# Editing a minibinder against a Streptomyces thioesterase family protein

The target is a thioesterase family protein from Streptomyces.

Target sequence: MTSADSDAPVGVYEVVAVHFEDLDAYGMVHHNKYPFLFERAFNGYLIRKGFSFGRASGSPAEMLQVVRSMEVTYDVPITRLGEIHVQFWLEHVGRSSFTYKFVIWSADRATVHARGTRAMVNLDAVTLRPAPLTPDLLEFSRPLMSDDLLAALEAMKAGG

Starting binder sequence: GRRRRIDFEEVRRLVREAFEDDFDDEDDVEEAADEFVEFLKSLVENPRSGKTIKIALNIIFSDLSDEQYALIRSALREAREERRRR

Here is the predicted structure of the unmutated complex.
């Protein structure tokens, strides 16, 4: 068994469309657009799974998730309109943080266009200070977790 | 058993003292200390990989330094060696 079969696919894949307005004058997706391509995939996944953003929940959200940092490596320019596939997963989970990793693939998943990370912090919505991730958020995120992360969560629950 | 038992209350106290400055809220320190002791009890009964341990500790204590992690790993190794002697 190759390590590719045992390690992939981690996380989820979301289909995102590259539109005419994403291209620059050279016919390539501008490097500043790649975070938005990931953002479209990430938000689409959350909406599809029933996660509600902002004031749509109606109640004071006790927690906010904000981006602390983002890193993108540009491998092969995106030069065509249409489908790309964005893969993402949780690389790291701390007490108040999630770090996502992502890969932007061509539609046939034969070419890696870009890779990156997005570090997020969970905040108390009133104090705006870092706050522990809630059990509900962790449970919601399980499809994005590696086996090692899932094992860690199970080991913590077994004690209590 | 015949092995020396881990004094979980002493471990809790030491962890609380070691990490209290890393938290802004006293209740968070107490919660983290409780979570650590329960995790340690789980490890005594069901050994886990170093990777699993590091991930869990990062969740409990908010991104441990390498030094803090090494100290915790050393303490866990000593506890497991005590269990094996008997």
């Amino acid at each position: 068994m190759t390590s590719a079969d045992s390690d992939a696919p981690v996380g989820v894949y979301e289909v995102v469309a590259v539109h005419f307005e994403d291209l620059d004058a050279y016919g390539m997706v501008h490097h500043n657009k790649y975070p938005f391509l990931f953002e479209r995939a990430f938000n689409g996944y959350l909406i599809r799974k029933g996660f509600s953003f902002g004031r749509a929940s109606g109640s004071p959200a006790e927690m906010l998730q904000v981006v602390r940092s983002m890193e993108v490596t540009y491998d092969v320019p995106i030069t065509r309109l249409g489908e790309i596939h964005v893969q993402f997963w949780l690389e790291h989970v701390g007490r108040s943080s999630f770090t996502y990793k992502f890969v932007i693939w061509s539609a046939d998943r034969a070419t890696v266009h870009a890779r990156g990370t997005r570090a997020m912090v969970n905040l108390d919505a009133v104090t705006l200070r870092p706050a522990p991730l809630t059990p509900d958020l962790l449970e919601f995120s399980r499809p994005l977790m590696s086996d090692d992360l899932l094992a860690a969560l199970e080991a913590m629950k077994a004690g209590g | 058993g015949r092995r020396r038992r881990i004094d979980f209350e002493e471990v809790r106290r030491l962890v609380r003292e070691a990490f209290e400055d890393d938290f802004d809220d006293e209740d968070d320190v107490e919660e983290a200390a409780d979570e650590f002791v329960e995790f340690l009890k789980s490890l005594v009964e069901n050994p886990r990989s170093g990777k699993t341990i590091k991930i869990a500790l990062n969740i409990i204590f908010s991104d441990l330094s390498d030094e803090q992690y090494a100290l915790i790993r050393s303490a866990l190794r000593e506890a497991r060696e005590e269990r094996r002697r008997r």

All structures and binding outcomes described here come from computation rather than measurement.

## Mutant 1: E38N

E38N outperforms the starting binder in silico and becomes the working design. In the binder's second helix, E38 rests against target G159, while N38 also reaches the terminal G160. Binder D28 gains a backbone hydrogen bond to target R95. Removing a negative charge may ease the approach to the target's terminal carboxylate.

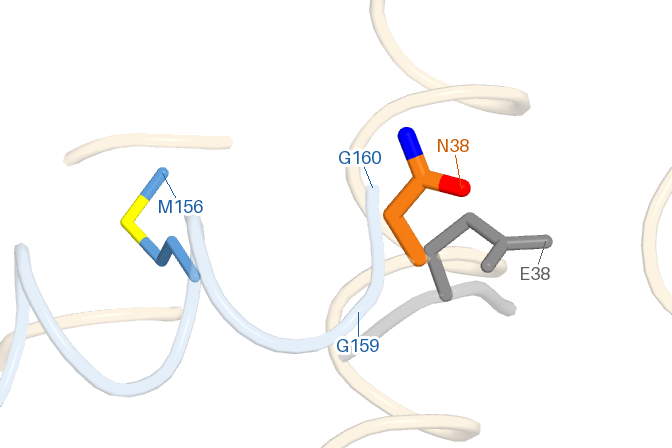
E38N beside target M156, G159 and G160, with the old side chain gray, the new one orange and target residues blue. Dashes in these pictures mark polar contacts in a single prediction; the description keeps to bonds found in a majority of the models.

## Mutant 2: I60A

With I60A, the binder is less likely to bind, by the model, so I60 stays. This third-helix isoleucine packs against target M156 and makes a backbone hydrogen bond to target R95. The mutant cannot be placed reliably, perhaps because alanine is too short to cover the methionine.

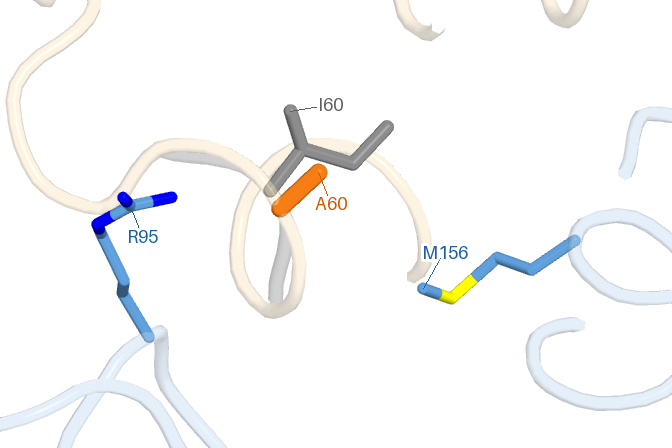
I60A with target R95 and M156.

## Mutant 3: I60Y

I60Y performs on a par with the working design in silico and is not adopted. Tyrosine keeps the packing against target M156, suggesting that another large, mostly nonpolar side chain can serve here. Target R95 loses its bonds to binder residues 28, 31, 35 and 60, but a new salt bridge from binder D22 may compensate.

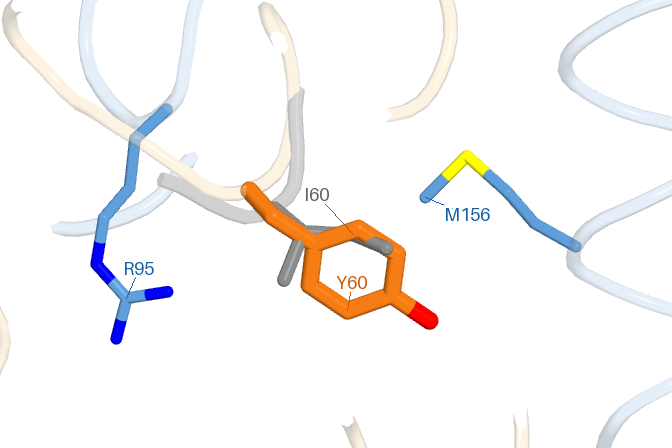
I60Y with target R95 and M156.

## Mutant 4: D24F+I60V

D24F+I60V underperforms heavily in silico and is discarded. D24, in a binder loop, forms a salt bridge with target R129 that phenylalanine cannot make, and valine offers target M156 less surface than isoleucine. Either edit could be responsible, since the mutant yields no dependable bound structure.

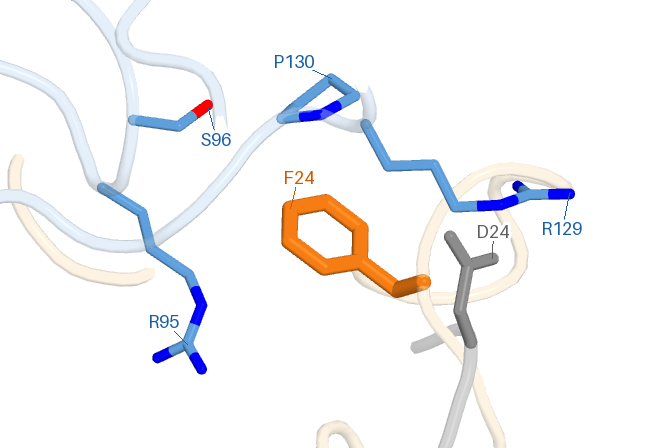
D24F with target R95, S96, R129 and P130.

## Mutant 5: N58S+I72V

By the model, N58S+I72V is more likely to bind, and both edits carry forward. In the third helix, N58 leans on target H92, whereas S58 hydrogen-bonds to the backbone of target V93 and pairs backbone to backbone with target R95. The shorter side chain may let the chains approach, offsetting the lost salt bridge between binder E31 and target R95. Position 72, in the fourth helix, has no lasting target contact before or after, but its effect is not isolated.

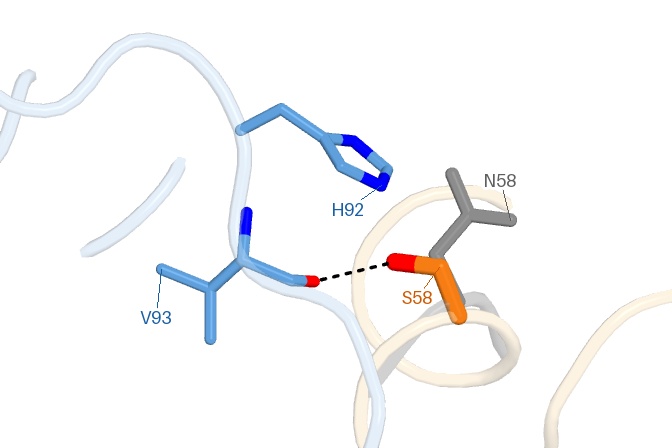
N58S with target H92 and V93.

## Mutant 6: T52V+I59M

The third-helix pair T52V+I59M outperforms the working design in silico and replaces it. T52 touches target A152, and V52 extends that contact to D148 and A151. M59 keeps the contacts of I59 with target V93 and M156 while trading L153 for L138. Binder S42 gains packing against target A155, and binder F39 leaves target M156. Valine's extra methyl plausibly suits the alanine-rich target helix, and flexible methionine may adapt to the nonpolar patch beside it.

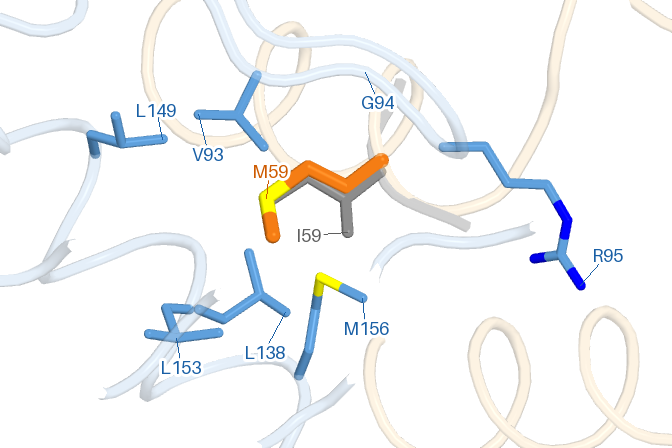
I59M among target V93, L138, L149, L153 and M156.

## Mutant 7: E35Q+S62G

E35Q+S62G makes binding more likely, by the model, and both edits are kept. In the second helix, the salt bridge from E35 to target R95 becomes a hydrogen bond from Q35. Loop residue S62 has no persistent target contact, and G62 only grazes R95. Binder S58 gains a hydrogen bond to target H92, possibly because glycine lets the loop relax, although either edit could account for the gain.

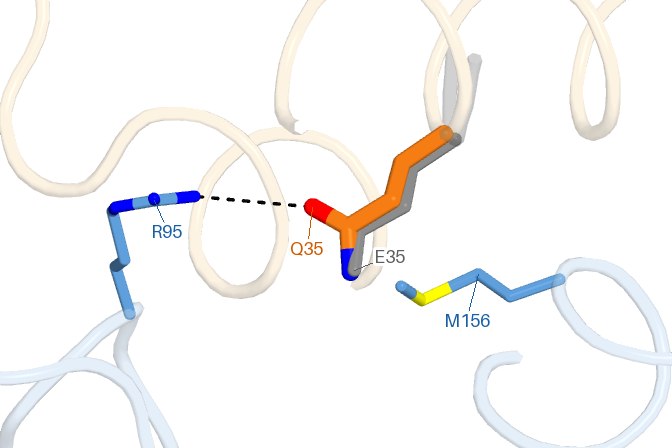
E35Q with target R95 and M156.

## Mutant 8: F39L+I55A

In silico, F39L+I55A outperforms the working design and takes its place. Second-helix position 39 meets target A155 with either side chain. In the third helix, I55 packs against target D148, L149 and A152, which A55 merely brushes, while binder A56 gains contact with target A152. Smaller side chains may allow the helices to sit closer together.

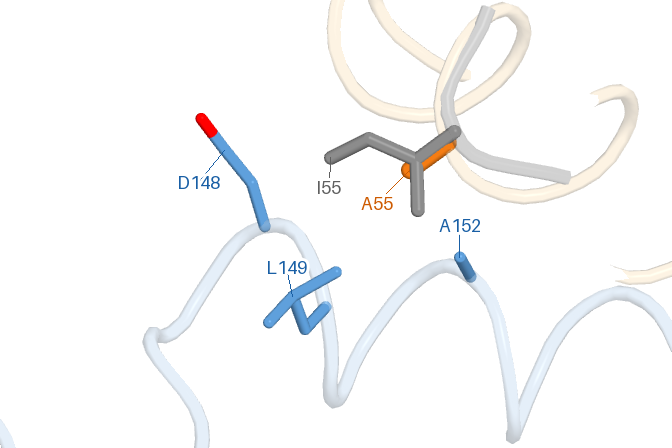
I55A with target D148, L149 and A152.

## Mutant 9: K51H+A56W

K51H+A56W is far less likely to bind, by the model, and is dropped. In the third helix, K51 only skims target D148, but A56 sits against target A152 and M156. Tryptophan probably cannot fit there, though the mutant's placement is uncertain and histidine may contribute.

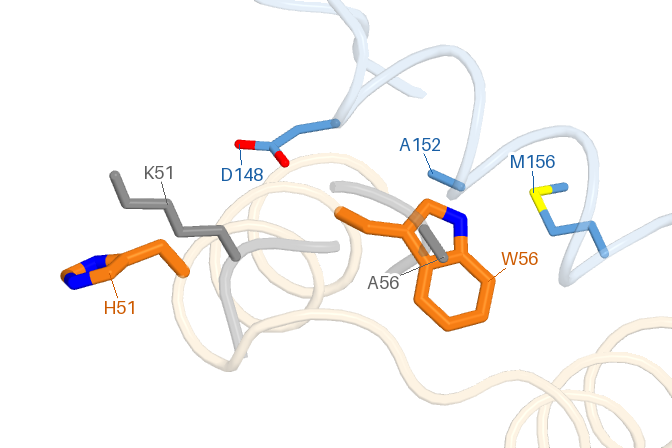
K51H+A56W laid onto the earlier design's pose, with target D148, A152 and M156.

## Mutant 10: R2N

R2N leaves the modelled likelihood of binding about unchanged, and R2 stays. Neither residue at this binder loop position keeps contact with the target, which fits the neutral result.

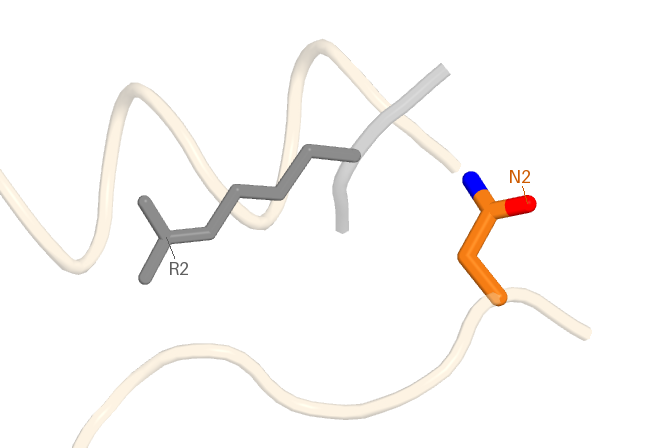
R2N, with the old binder laid onto the new pose and no target residue close enough to draw.

## Mutant 11: F23L+I60R

F23L+I60R underperforms by a wide margin in silico and is rejected. Loop residue F23 lies against target R95, a contact L23 loses. R60 still meets target M156, but exchanges the bond to R95 for one to the backbone of target G160. Binder N38, L39 and S42 also lose interactions with target G159 or A155. Both the missing ring and a charge beside the methionine are plausible costs.

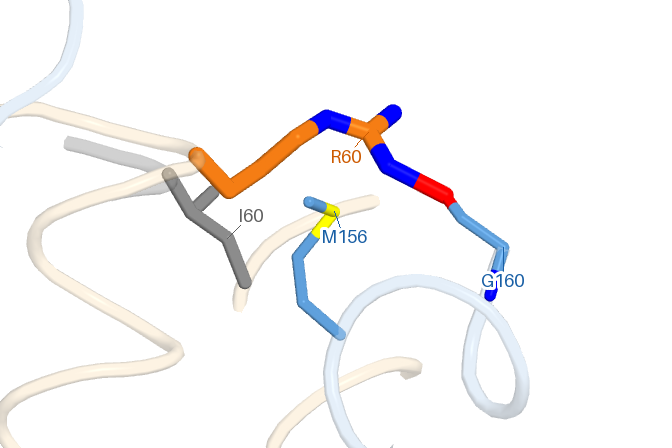
I60R with target M156 and G160.

## Mutant 12: V52W+G62A

The model rates V52W+G62A much less likely to bind, so neither edit is kept. Binder V52 fits against target D148, A151 and A152, and binder G62 lightly touches target R95. The mutant has no trustworthy pose. Tryptophan may crowd the target helix, alanine may restrict the loop, or both.

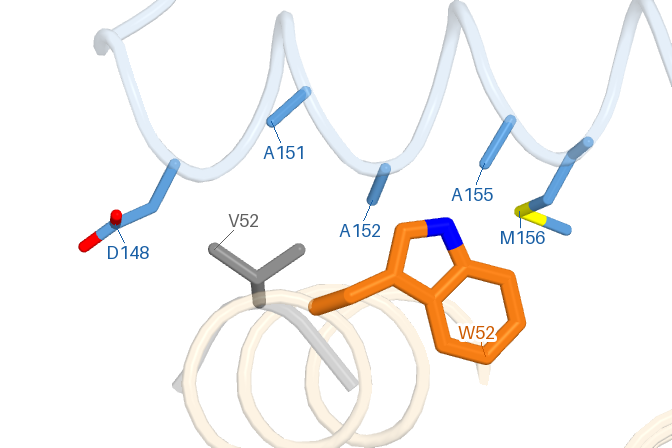
V52W with target D148, A151, A152, A155 and M156.

## Mutant 13: V52Y+A56I

V52Y+A56I greatly underperforms in silico, and the working design stands. Binder V52 and A56 both touch target A152, and enlarging them together leaves no reliable complex. The added bulk presumably holds the helices apart, though neither edit is tested alone.

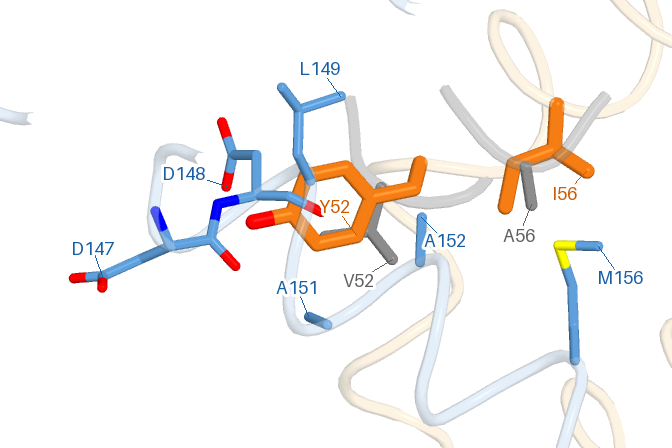
V52Y+A56I laid onto the earlier design's pose, with target D148, A151, A152 and M156.

## Mutant 14: K41R+F61M

Binding is far less likely with K41R+F61M, by the model, and the pair is set aside. Second-helix K41 grazes target G159, while R41 holds no contact. Third-helix position 61 brushes target R95 before and after, and binder R48 loses its packing against target A155. These small changes do not explain so large a drop.

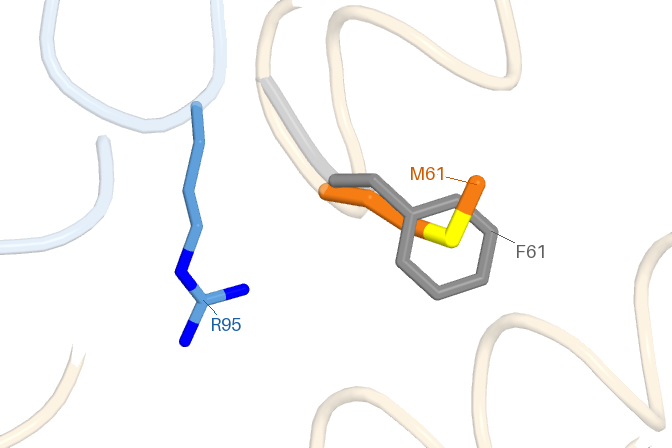
F61M with target R95.

## Mutant 15: L39M+A55V

L39M+A55V underperforms sharply in silico and is not retained. M39 has less contact with target A155 than L39, while V55 presses on target L149 and A152, which A55 only skims. Binder N38 and S42 lose packing against target G159 and A158, respectively, and binder I60 loses its bond to target R95. Valine may shift the binder, but earlier designs accommodate the larger I55, so size alone is an incomplete explanation.

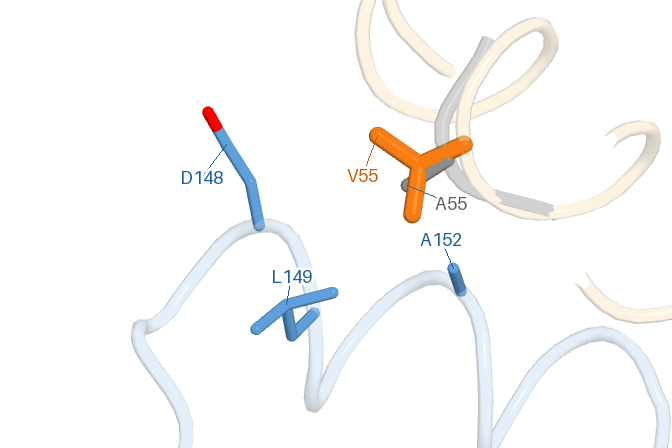
A55V with target D148, L149 and A152.

## Mutant 16: D28Q

D28Q is about as likely to bind as the working design, by the model, so D28 remains. In the second helix, Q28 replaces the backbone hydrogen bond to target R95 with another hydrogen bond to it and reaches target P132. Other residues of that helix gain contacts with target M156 but lose some with A155 and G159, and these changes appear to cancel.

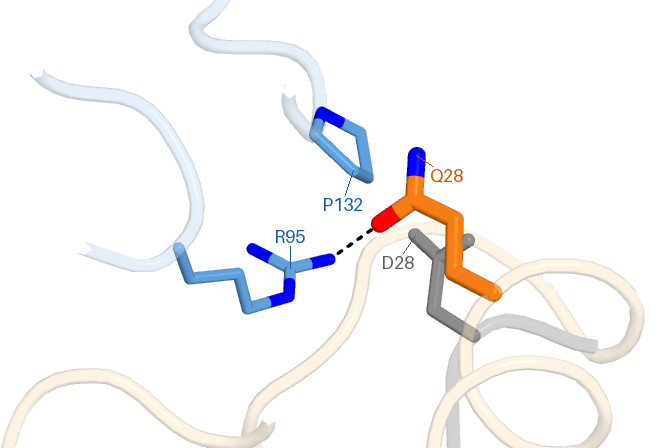
D28Q with target R95 and P132.

## The final design: E35Q+E38N+F39L+T52V+I55A+N58S+I59M+S62G+I72V

Mutant 8 is the best design overall. It far outperforms the starting binder in silico, and its interface is predicted with confidence.

Final sequence: GRRRRIDFEEVRRLVREAFEDDFDDEDDVEEAADQFVNLLKSLVENPRSGKVIKAALSMIFGDLSDEQYALVRSALREAREERRRR

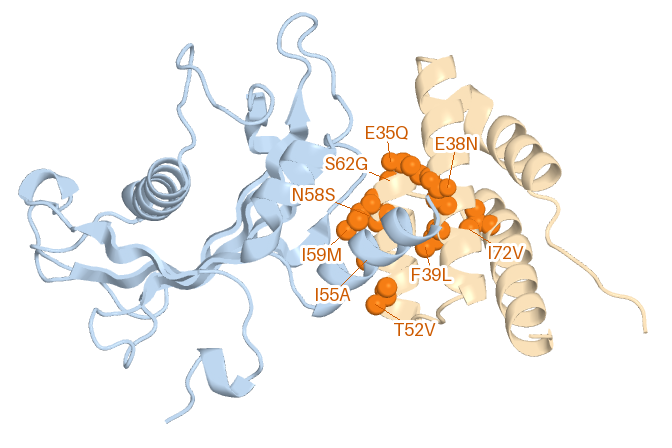
The final complex, with the target pale blue, the binder pale orange and side chains that differ from the start as orange spheres.

The predictions favor a close, nonpolar fit along the target helix from D148 to G159. Compact binder residues V52, A55 and A56 face target A152, while binder L39, S42 and R48 cover target A155. Binder M59 lies among target V93, L149, A152, L153 and M156. Position 60 prefers a sizeable, mostly nonpolar side chain against target M156, with isoleucine and tyrosine both ahead of alanine.

At the polar edges, the predictions favor neutral N38 near the target's C-terminus and small S58 bonding to target H92, V93 and R95. Binder F23, D28 and I60 also engage R95.

The model argues against bulky residues at binder positions 52 and 56, and against a much smaller or positively charged one at 60. Even the conservative pairs K41R+F61M and L39M+A55V fare poorly. Most of these preferences rest on paired edits, so the evidence is most direct for asparagine at 38 and a large side chain at 60.